The starting design is a helical minibinder of 65 residues that lays its first and third helices against a largely helical surface of its target, a pentatricopeptide repeat-containing protein from rosids.

Target sequence, possibly a single domain: MIMLLGRNKKIDMAEELFSQVLEKGLKPDSRMCGEMIGVYLQVGMTEKAMEIYGSMKKWGCSPDKFTFTVLITNLERNGQHQQLLESLKQDCLDHVEFPDKFLKQLQQDKLPVQGDVDGSCCSKYYY

Starting binder sequence: QREREREREEMAKILIDAIAAAVGGSKNPEEAEYLNFLAELLKDAAKNGRSFSKVFRLFIKFLLQ

The two are predicted to dock like this:
């Protein structure tokens, strides 16, 4: 409860910053969008993350490797959005070079290995 | 061309104002010092014509700590 209130205040600050960018008619780039997507996914606000993802084309940017890494790894960790996850993997085919290799790499970095605990690798993609 | 320069100036203004607001809300001098460092990174990027995405990313990471 208390941690959710603290995160909501920090999310509000991040939201306000991003909203000011949009209100001024500025176009966020793909990395800025991916950072905000990560913000929303970190607190379980998947609908808002997908609103940013869906708006990227109208802002003149496209999802890149960073965007799909953030989306796919967080949604796989949560385990709740299987249909959305499959849709994102299909979208990845149109936006990332060598998408089969990219998706395979994401899966290998997530595999739990008994003696090989490299949480920093997974943490890097989750924020 | 001139539209891009105006957009850069507005982006820098938005970022510097947000960092300044976070400095005013910081609870300890270490956070304020880090935020002042981010402000210096922003000024350096503006001076050298670089993208502000790095400063944006570091600031977002600070907010989520």
């Amino acid at each position: 409860m208390i941690m959710l209130l603290g995160r909501n205040k920090k999310i509000d600050m991040a939201e306000e910053l991003f909203s000011q960018v949009l209100e001024k008619g500025l176009k966020p780039d793909s990395r800025m969008c991916g950072e905000m997507i990560g913000v929303y996914l970190q607190v379980g606000m998947t609908e808002k993350a997908m609103e940013i993802y869906g708006s990227m084309k109208k802002w003149g940017c496209s999802p890149d490797k960073f965007t799909f890494t953030v989306l796919i790894t967080n949604l796989e960790r949560n385990g709740q959005h299987q249909q959305l996850l499959e849709s994102l993997k299909q979208d990845c085919l149109d936006h990332v070079e060598f998408p089969d290799k990219f998706l395979k790499q994401l899966q290998q970095d997530k595999l739990p290995v008994q003696g090989d605990v490299d949480g920093s690798c997974c943490s890097k993609y989750y924020y | 061309q001139r539209e891009r320069e105006r957009e850069r100036e507005e982006m820098a203004k938005i970022l510097i104002d947000a960092i300044a607001a976070a400095v005013g809300g910081s609870k300890n001098p270490e956070e304020a010092e880090y935020l002042n460092f981010l402000a210096e990174l922003l000024k350096d990027a503006a001076k050298n014509g670089r993208s502000f995405s790095k400063v944006f990313r570091l600031f977002i990471k600070f907010l989520l700590q």

On binder helix 1, Glu7 and Glu10 rest against target Leu26, while Met11, Ile14 and Leu15 together cover target Leu17, Gln20, Val21, Lys24, Leu26 and Met32. On helix 3, Phe56, Phe59, Ile60, Leu63 and Leu64 meet a nonpolar surface formed by target Met13, Ala14, Leu17, Met32, Met36 and Val39. Binder Ser53 hydrogen-bonds to target Asp29. All structures and outcomes described here are computed, and none has been confirmed by experiment. Each candidate is built on and compared with the best design so far, called the baseline.

Once Gln65Met is made, the binder is predicted to grip the target about as tightly as the baseline does. Gln65, at the binder's C-terminus, has a backbone hydrogen bond with target Lys10, whereas methionine finds no lasting partner. That bond seems to contribute little, and the mutation is not kept.

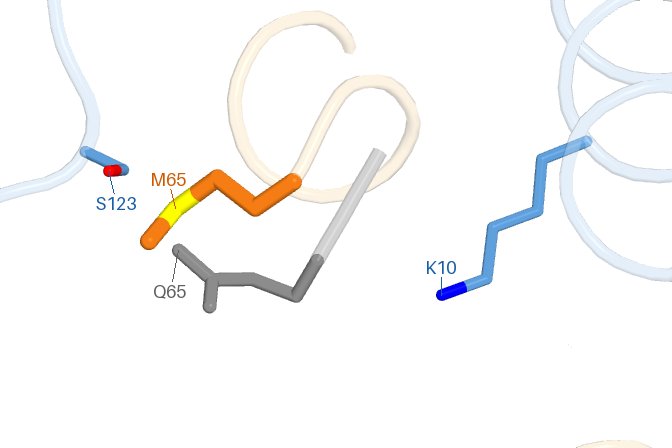
Binder Gln65Met, with the old side chain in gray, the new one in orange, and target Lys10 and Ser123 in blue. Here and below, any dashes link polar atoms that lie close in one sampled model; some don't hold up in repeat predictions, and the text doesn't count them.

Phe59Met is evaluated for its effect on binding, and the prediction is unfavorable. The ring on helix 3 lies against target Leu17, and with methionine the binder cannot be placed reliably. A flexible chain may cover this leucine less well than a broad, rigid ring, and Phe59 stays.

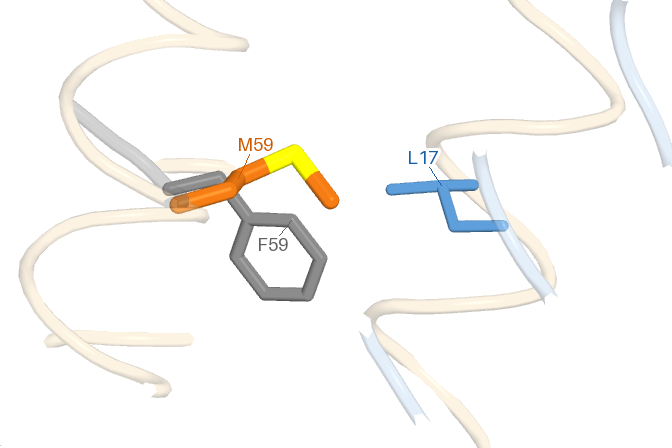
Binder Phe59Met beside target Leu17.

With Phe56Trp, Arg57Phe and Lys61Tyr together, the modelled interaction is undermined. In the baseline, Phe56 sits among target Leu17, Met32 and Met36, Arg57 touches target Glu35 close to the like charge of Arg31, and Lys61 has no stable partner. The variant has no dependable binding geometry. The new rings may crowd helix 3, but no single mutation can be blamed, and all are dropped.

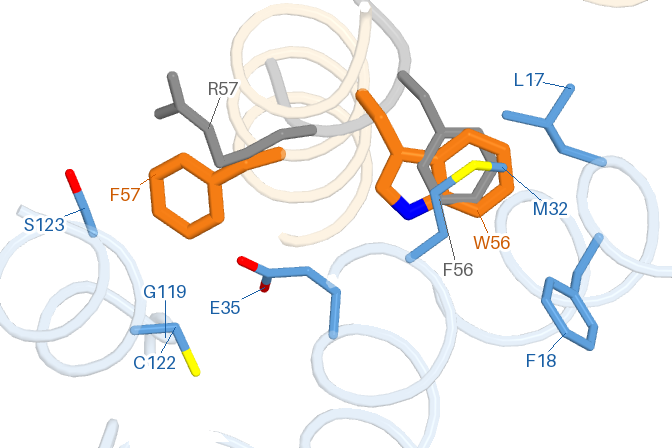
Binder Phe56Trp and Arg57Phe with target residues including Leu17, Phe18, Met32 and Glu35.

The Lys61Arg variant is expected to leave the binder better able to bind the target. Where lysine had no consistent contact, arginine forms a salt bridge with target Glu35, and binder Ser53 gains a contact with target Arg31. The charge is unchanged, so the longer reach of arginine plausibly helps in this pose. This candidate becomes the baseline.

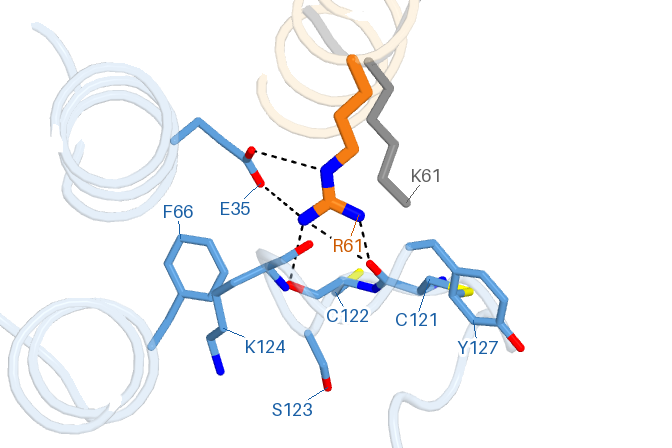
Binder Lys61Arg with target residues including Glu35, Cys121 and Tyr127.

Once Phe56Met is made, the binder is predicted to hold the target far more loosely than the baseline does. Phe56 contacts target Leu17, Met32, Glu35 and Met36, and its replacement leaves the binder without a well-defined position. Methionine preserves the nonpolar character, which suggests that the site also depends on the size and shape of the phenyl ring. The mutation is discarded.

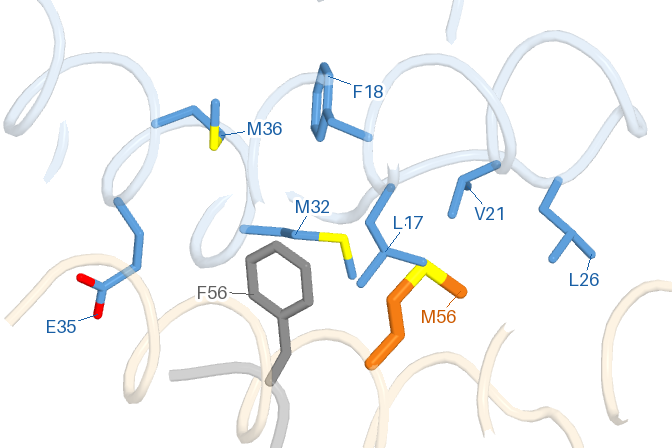
Binder Phe56Met among target residues including Leu17, Met32, Glu35 and Met36.

Ser53Lys and Leu63Glu are assessed together, and their predicted effect on binding is strongly unfavorable. They replace the serine that bonds to target Asp29 and touches Arg31, and the leucine that covers target Met13 and Ala14. No reliable complex emerges. A lysine near Arg31 and a carboxylate on a nonpolar patch could each be costly, but their shares are unknown. Neither is retained.

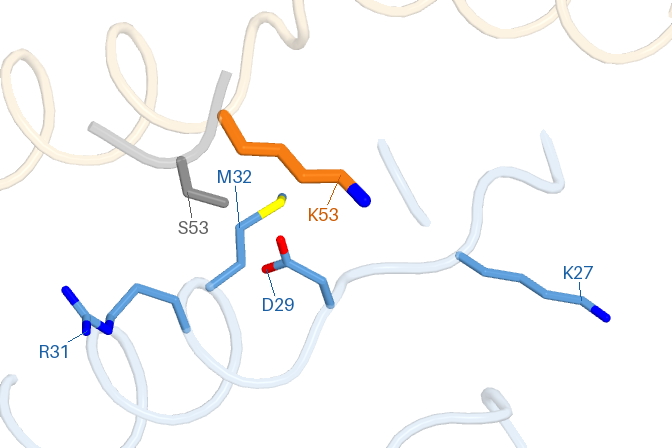
Binder Ser53Lys near target Lys27, Asp29, Arg31 and Met32.

Owing to Glu7Arg, the computed interaction is weakened. Both side chains lean on target Leu26 from helix 1, and the only contact lost is a distant one, between binder Ser53 and target Arg31. A positive charge may suit this spot poorly, although the local contacts do not explain the result. The baseline stands.

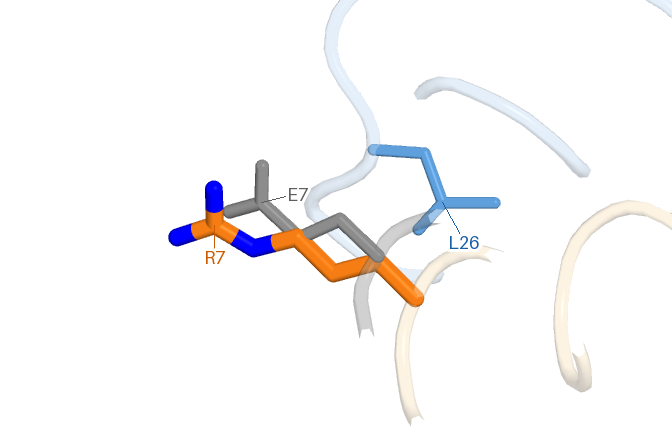
Binder Glu7Arg next to target Leu26.

The variant carrying Ile14Leu and Leu63Ile is predicted to be better able to bind the target. Leu14 keeps the contacts with target Gln20, Val21 and Lys24, while residue 63 moves from target Met13 and Ala14 to Lys10 and Met13. Binder Leu64 also reaches Lys10, and Arg57 escapes the like charge of target Arg31, though Ser53 loses its hydrogen bond. Altered branching may improve the fit at constant size, but neither mutation is tested alone. Both enter the baseline.

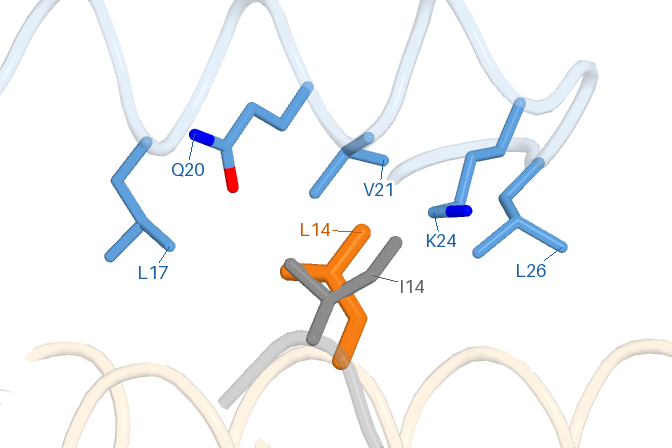
Binder Ile14Leu with target Leu17, Gln20, Val21, Lys24 and Leu26.

Once Ile60Tyr is introduced, the binder is expected to grip the target much more loosely than the baseline does. Ile60 lies on helix 3 against target Ala14, and the tyrosine variant cannot be positioned with confidence. The space between the helices probably cannot accommodate a long ring with a polar tip. Isoleucine is kept.

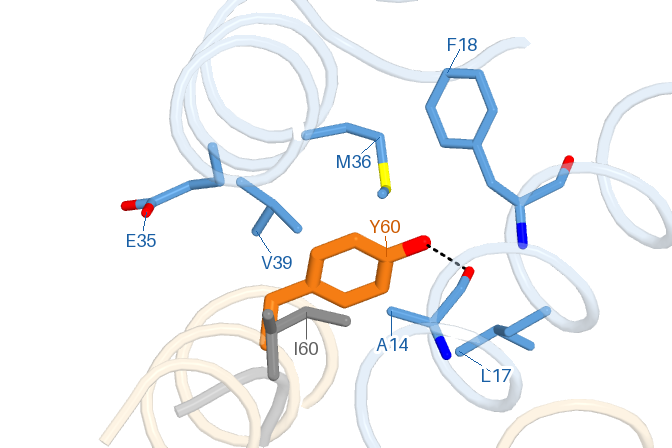
Binder Ile60Tyr facing target residues including Ala14, Leu17, Met36 and Val39.

Glu7Met, Arg61Trp and Phe62Trp are evaluated as a set, and the predicted effect on binding is favorable. Met7 stays on target Leu26. Arg61, which in this baseline only grazes target Cys121 and Tyr127, gives way to a tryptophan with no persistent contact. Phe62 had no stable partner, but Trp62 lies against target Leu5, Lys10 and Met13 and has a backbone hydrogen bond with Lys10.

The binder also shifts. Its Ala18 meets target Leu17, Ser53 regains its bond to target Asp29, and Arg57 again nears target Arg31, while binder Ile60, Ile63 and Leu64 leave target Ala14, Met13 and Lys10, respectively. The surface covered by Trp62 is an appealing explanation, but this candidate does not isolate it. All three mutations are carried forward.

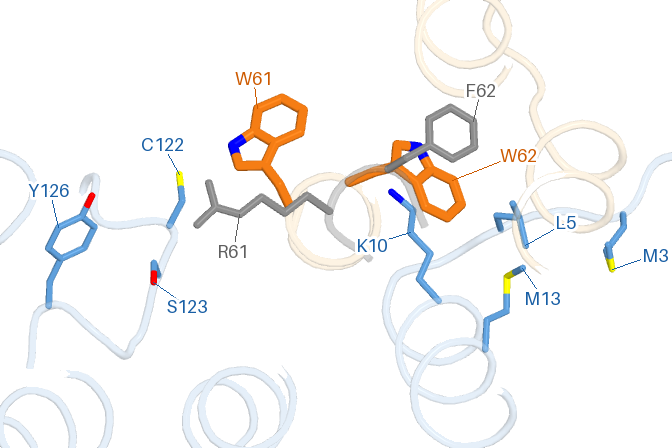
Binder Arg61Trp and Phe62Trp with target residues including Met3, Leu5, Lys10 and Met13.

With Arg57Val, the modelled interaction is essentially undisturbed. Valine touches target Arg31 and Glu35, keeping the contact that arginine had with Glu35 while removing a positive charge near Arg31. That repulsion is apparently minor, or is offset by attraction to the glutamate. The baseline keeps Arg57.

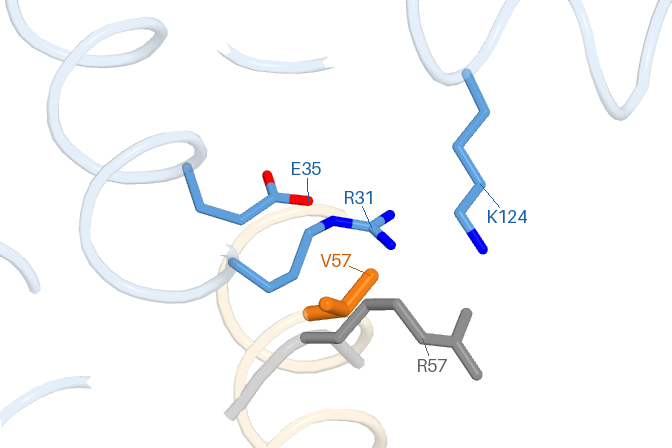
Binder Arg57Val near target Arg31, Glu35 and Lys124.

The combination of Leu15Gln, Ala22Leu and Ile63Leu is expected to leave the binder far less able to bind the target. In the baseline, Leu15 covers target Leu17, Ala22 skims target Leu5 and Met13, and Ile63 fits against target Lys10, Ile11 and Ala14. The variant finds no convincing placement. Added polarity at 15, bulk at 22 or different branching at 63 could each contribute, and the set is rejected.

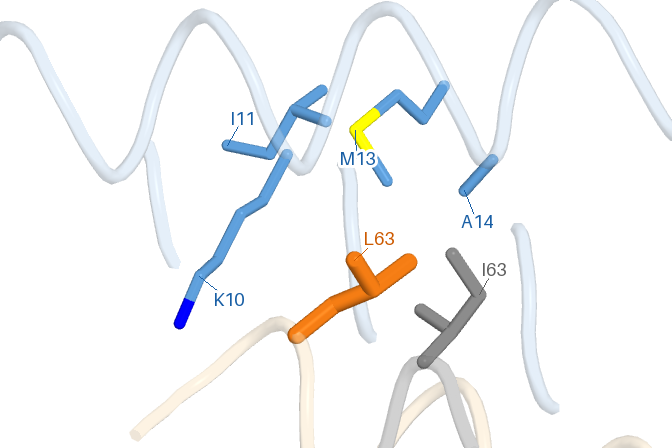
Binder Ile63Leu against target Lys10, Ile11, Met13 and Ala14.

Once Ala22Leu and Arg57Val are made, the predicted grip is far looser than that of the baseline. Leu22 now presses on target Met13, and Val57 again touches target Arg31 and Glu35. However, binder Ala18 leaves target Leu17, and Trp62 loses its hydrogen bond with target Lys10. Because Arg57Val alone was neutral, Ala22Leu is the likely cause, perhaps by propping helix 1 away from the target. Neither is kept.

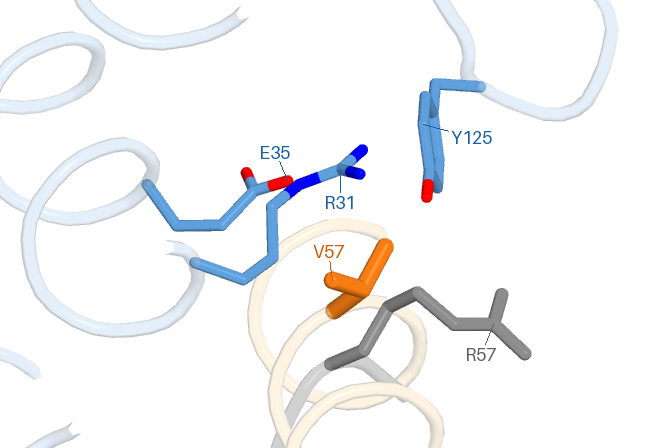
Binder Arg57Val with target Arg31, Glu35 and Tyr125.

Trp61Arg is examined for its effect on binding, and the computed verdict is strongly unfavorable. Unlike tryptophan, arginine contacts target Glu35 and forms a salt bridge with it. Binder Ile60 slides from target Val39 back to Ala14, and Leu64 picks up target Lys10 and Ile11, while the Ala18 contact and the Trp62 hydrogen bond disappear. Trp61 may therefore act indirectly, by supporting the shifted pose, and it stays. The earlier advantage of arginine over lysine does not extend to tryptophan in this setting.

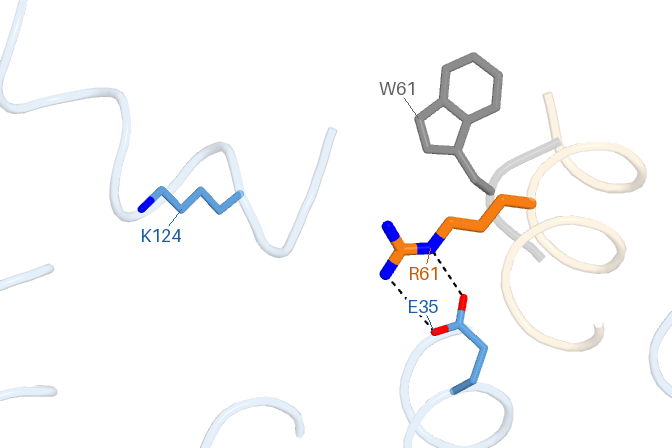
Binder Trp61Arg beside target Glu35 and Lys124.

Following Leu64Met, the predicted interaction is much as before. Near the end of helix 3, either side chain rests on target Val39 and Gln42, so this edge of the interface seems to accept nonpolar chains of similar size. The baseline retains leucine.

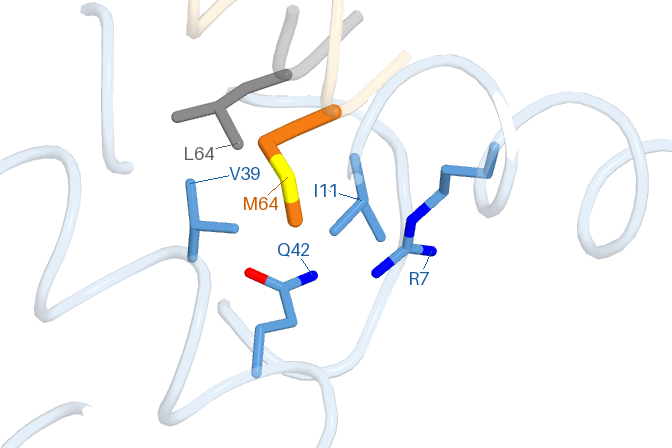
Binder Leu64Met with target Arg7, Ile11, Val39 and Gln42.

The variant with Glu9Ala, Lys13Gln and Phe59Val is predicted to be much less able to bind the target. Binder Glu9 and Lys13 have no regular target partners, whereas Phe59 covers target Leu17, and the mutated binder has no trustworthy pose. Loss of the ring would agree with the Phe59Met result, though the other mutations might affect the stability of helix 1. All are set aside.

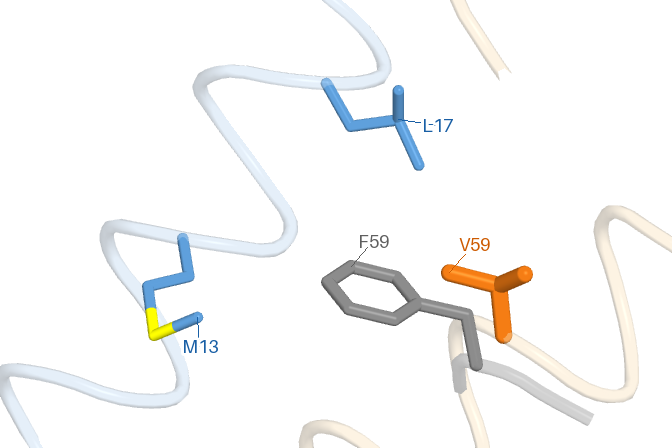
Binder Phe59Val near target Met13 and Leu17.

Once Glu31Gln and Phe52Leu are made, the binder is expected to hold the target more loosely than the baseline does. Glu31, on helix 2, forms a salt bridge with target Lys10, which neutral glutamine only brushes. Residue 52 has no firm target contact in either form, and binder Leu15 parts from target Leu17. The lost charge pair is a plausible cause, but an effect of Phe52Leu on the binder's fold cannot be excluded. The baseline is unchanged.

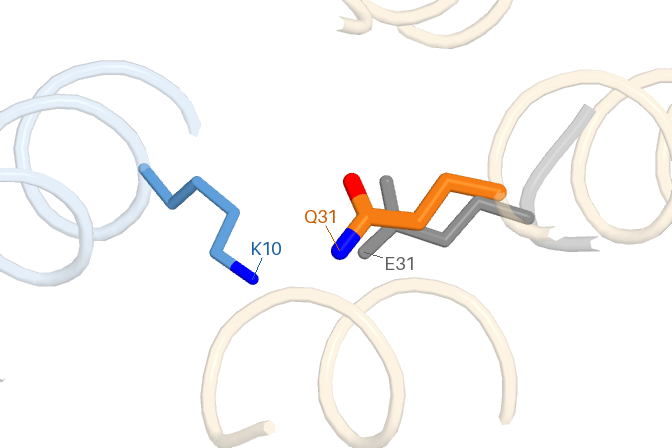
Binder Glu31Gln next to target Lys10.

Met7Asp is evaluated for its effect on binding, and the prediction is neutral. Aspartate touches target Leu26 as methionine does, so position 7 does not appear to need a nonpolar side chain. Binder Leu15 again loses contact with target Leu17, here without evident cost. The mutation is not adopted.

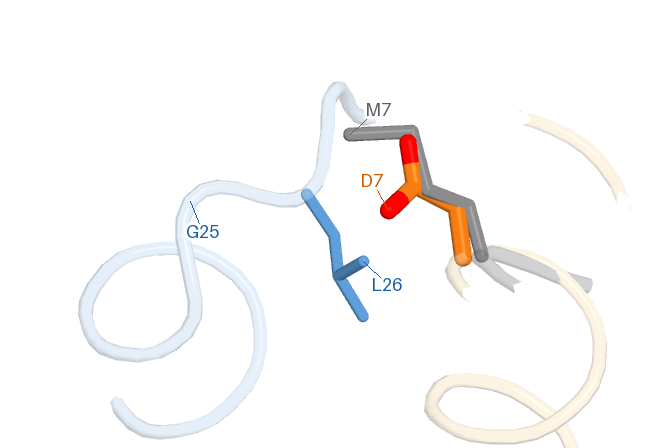
Binder Met7Asp beside target Gly25 and Leu26.

The best design overall carries Glu7Met, Ile14Leu, Lys61Trp, Phe62Trp and Leu63Ile relative to the start. It is predicted to bind far better than the starting design, and its interface is modelled with confidence.

Final binder sequence: QRERERMREEMAKLLIDAIAAAVGGSKNPEEAEYLNFLAELLKDAAKNGRSFSKVFRLFIWWILQ

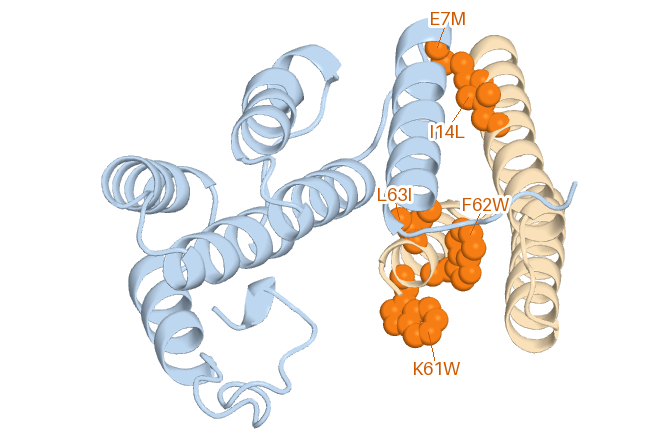
The whole final complex, with the target in pale blue, the binder in pale orange, and side chains that differ from the start as orange spheres.

Against this target, the predictions favor a closely fitted nonpolar face on helices 1 and 3. Phenylalanines at binder positions 56 and 59 cover the region around target Leu17, flanked by medium-sized aliphatic chains at 11, 14, 15, 60, 63 and 64 and alanines at 18 and 22. Leu14 and Ile63 are favored as a pair. Tryptophan is preferred at 61, apparently indirectly, alongside a tryptophan at 62 that covers target Leu5, Lys10 and Met13. At the rim, the favored design pairs binder Glu31 with target Lys10 and binder Ser53 with target Asp29, although the separate contributions of positions 31, 53 and 62 are untested.

Binder positions 7, 57, 64 and 65 tolerate some change, though arginine at 7 is disfavored. The predictions argue against replacing either central phenylalanine, adding bulk at 60 or probably 22, and placing charges at 53 and 63 together. They also disfavor trading Trp61 for a salt bridge, since a contact gained locally can come with a poorer fit across the rest of the interface.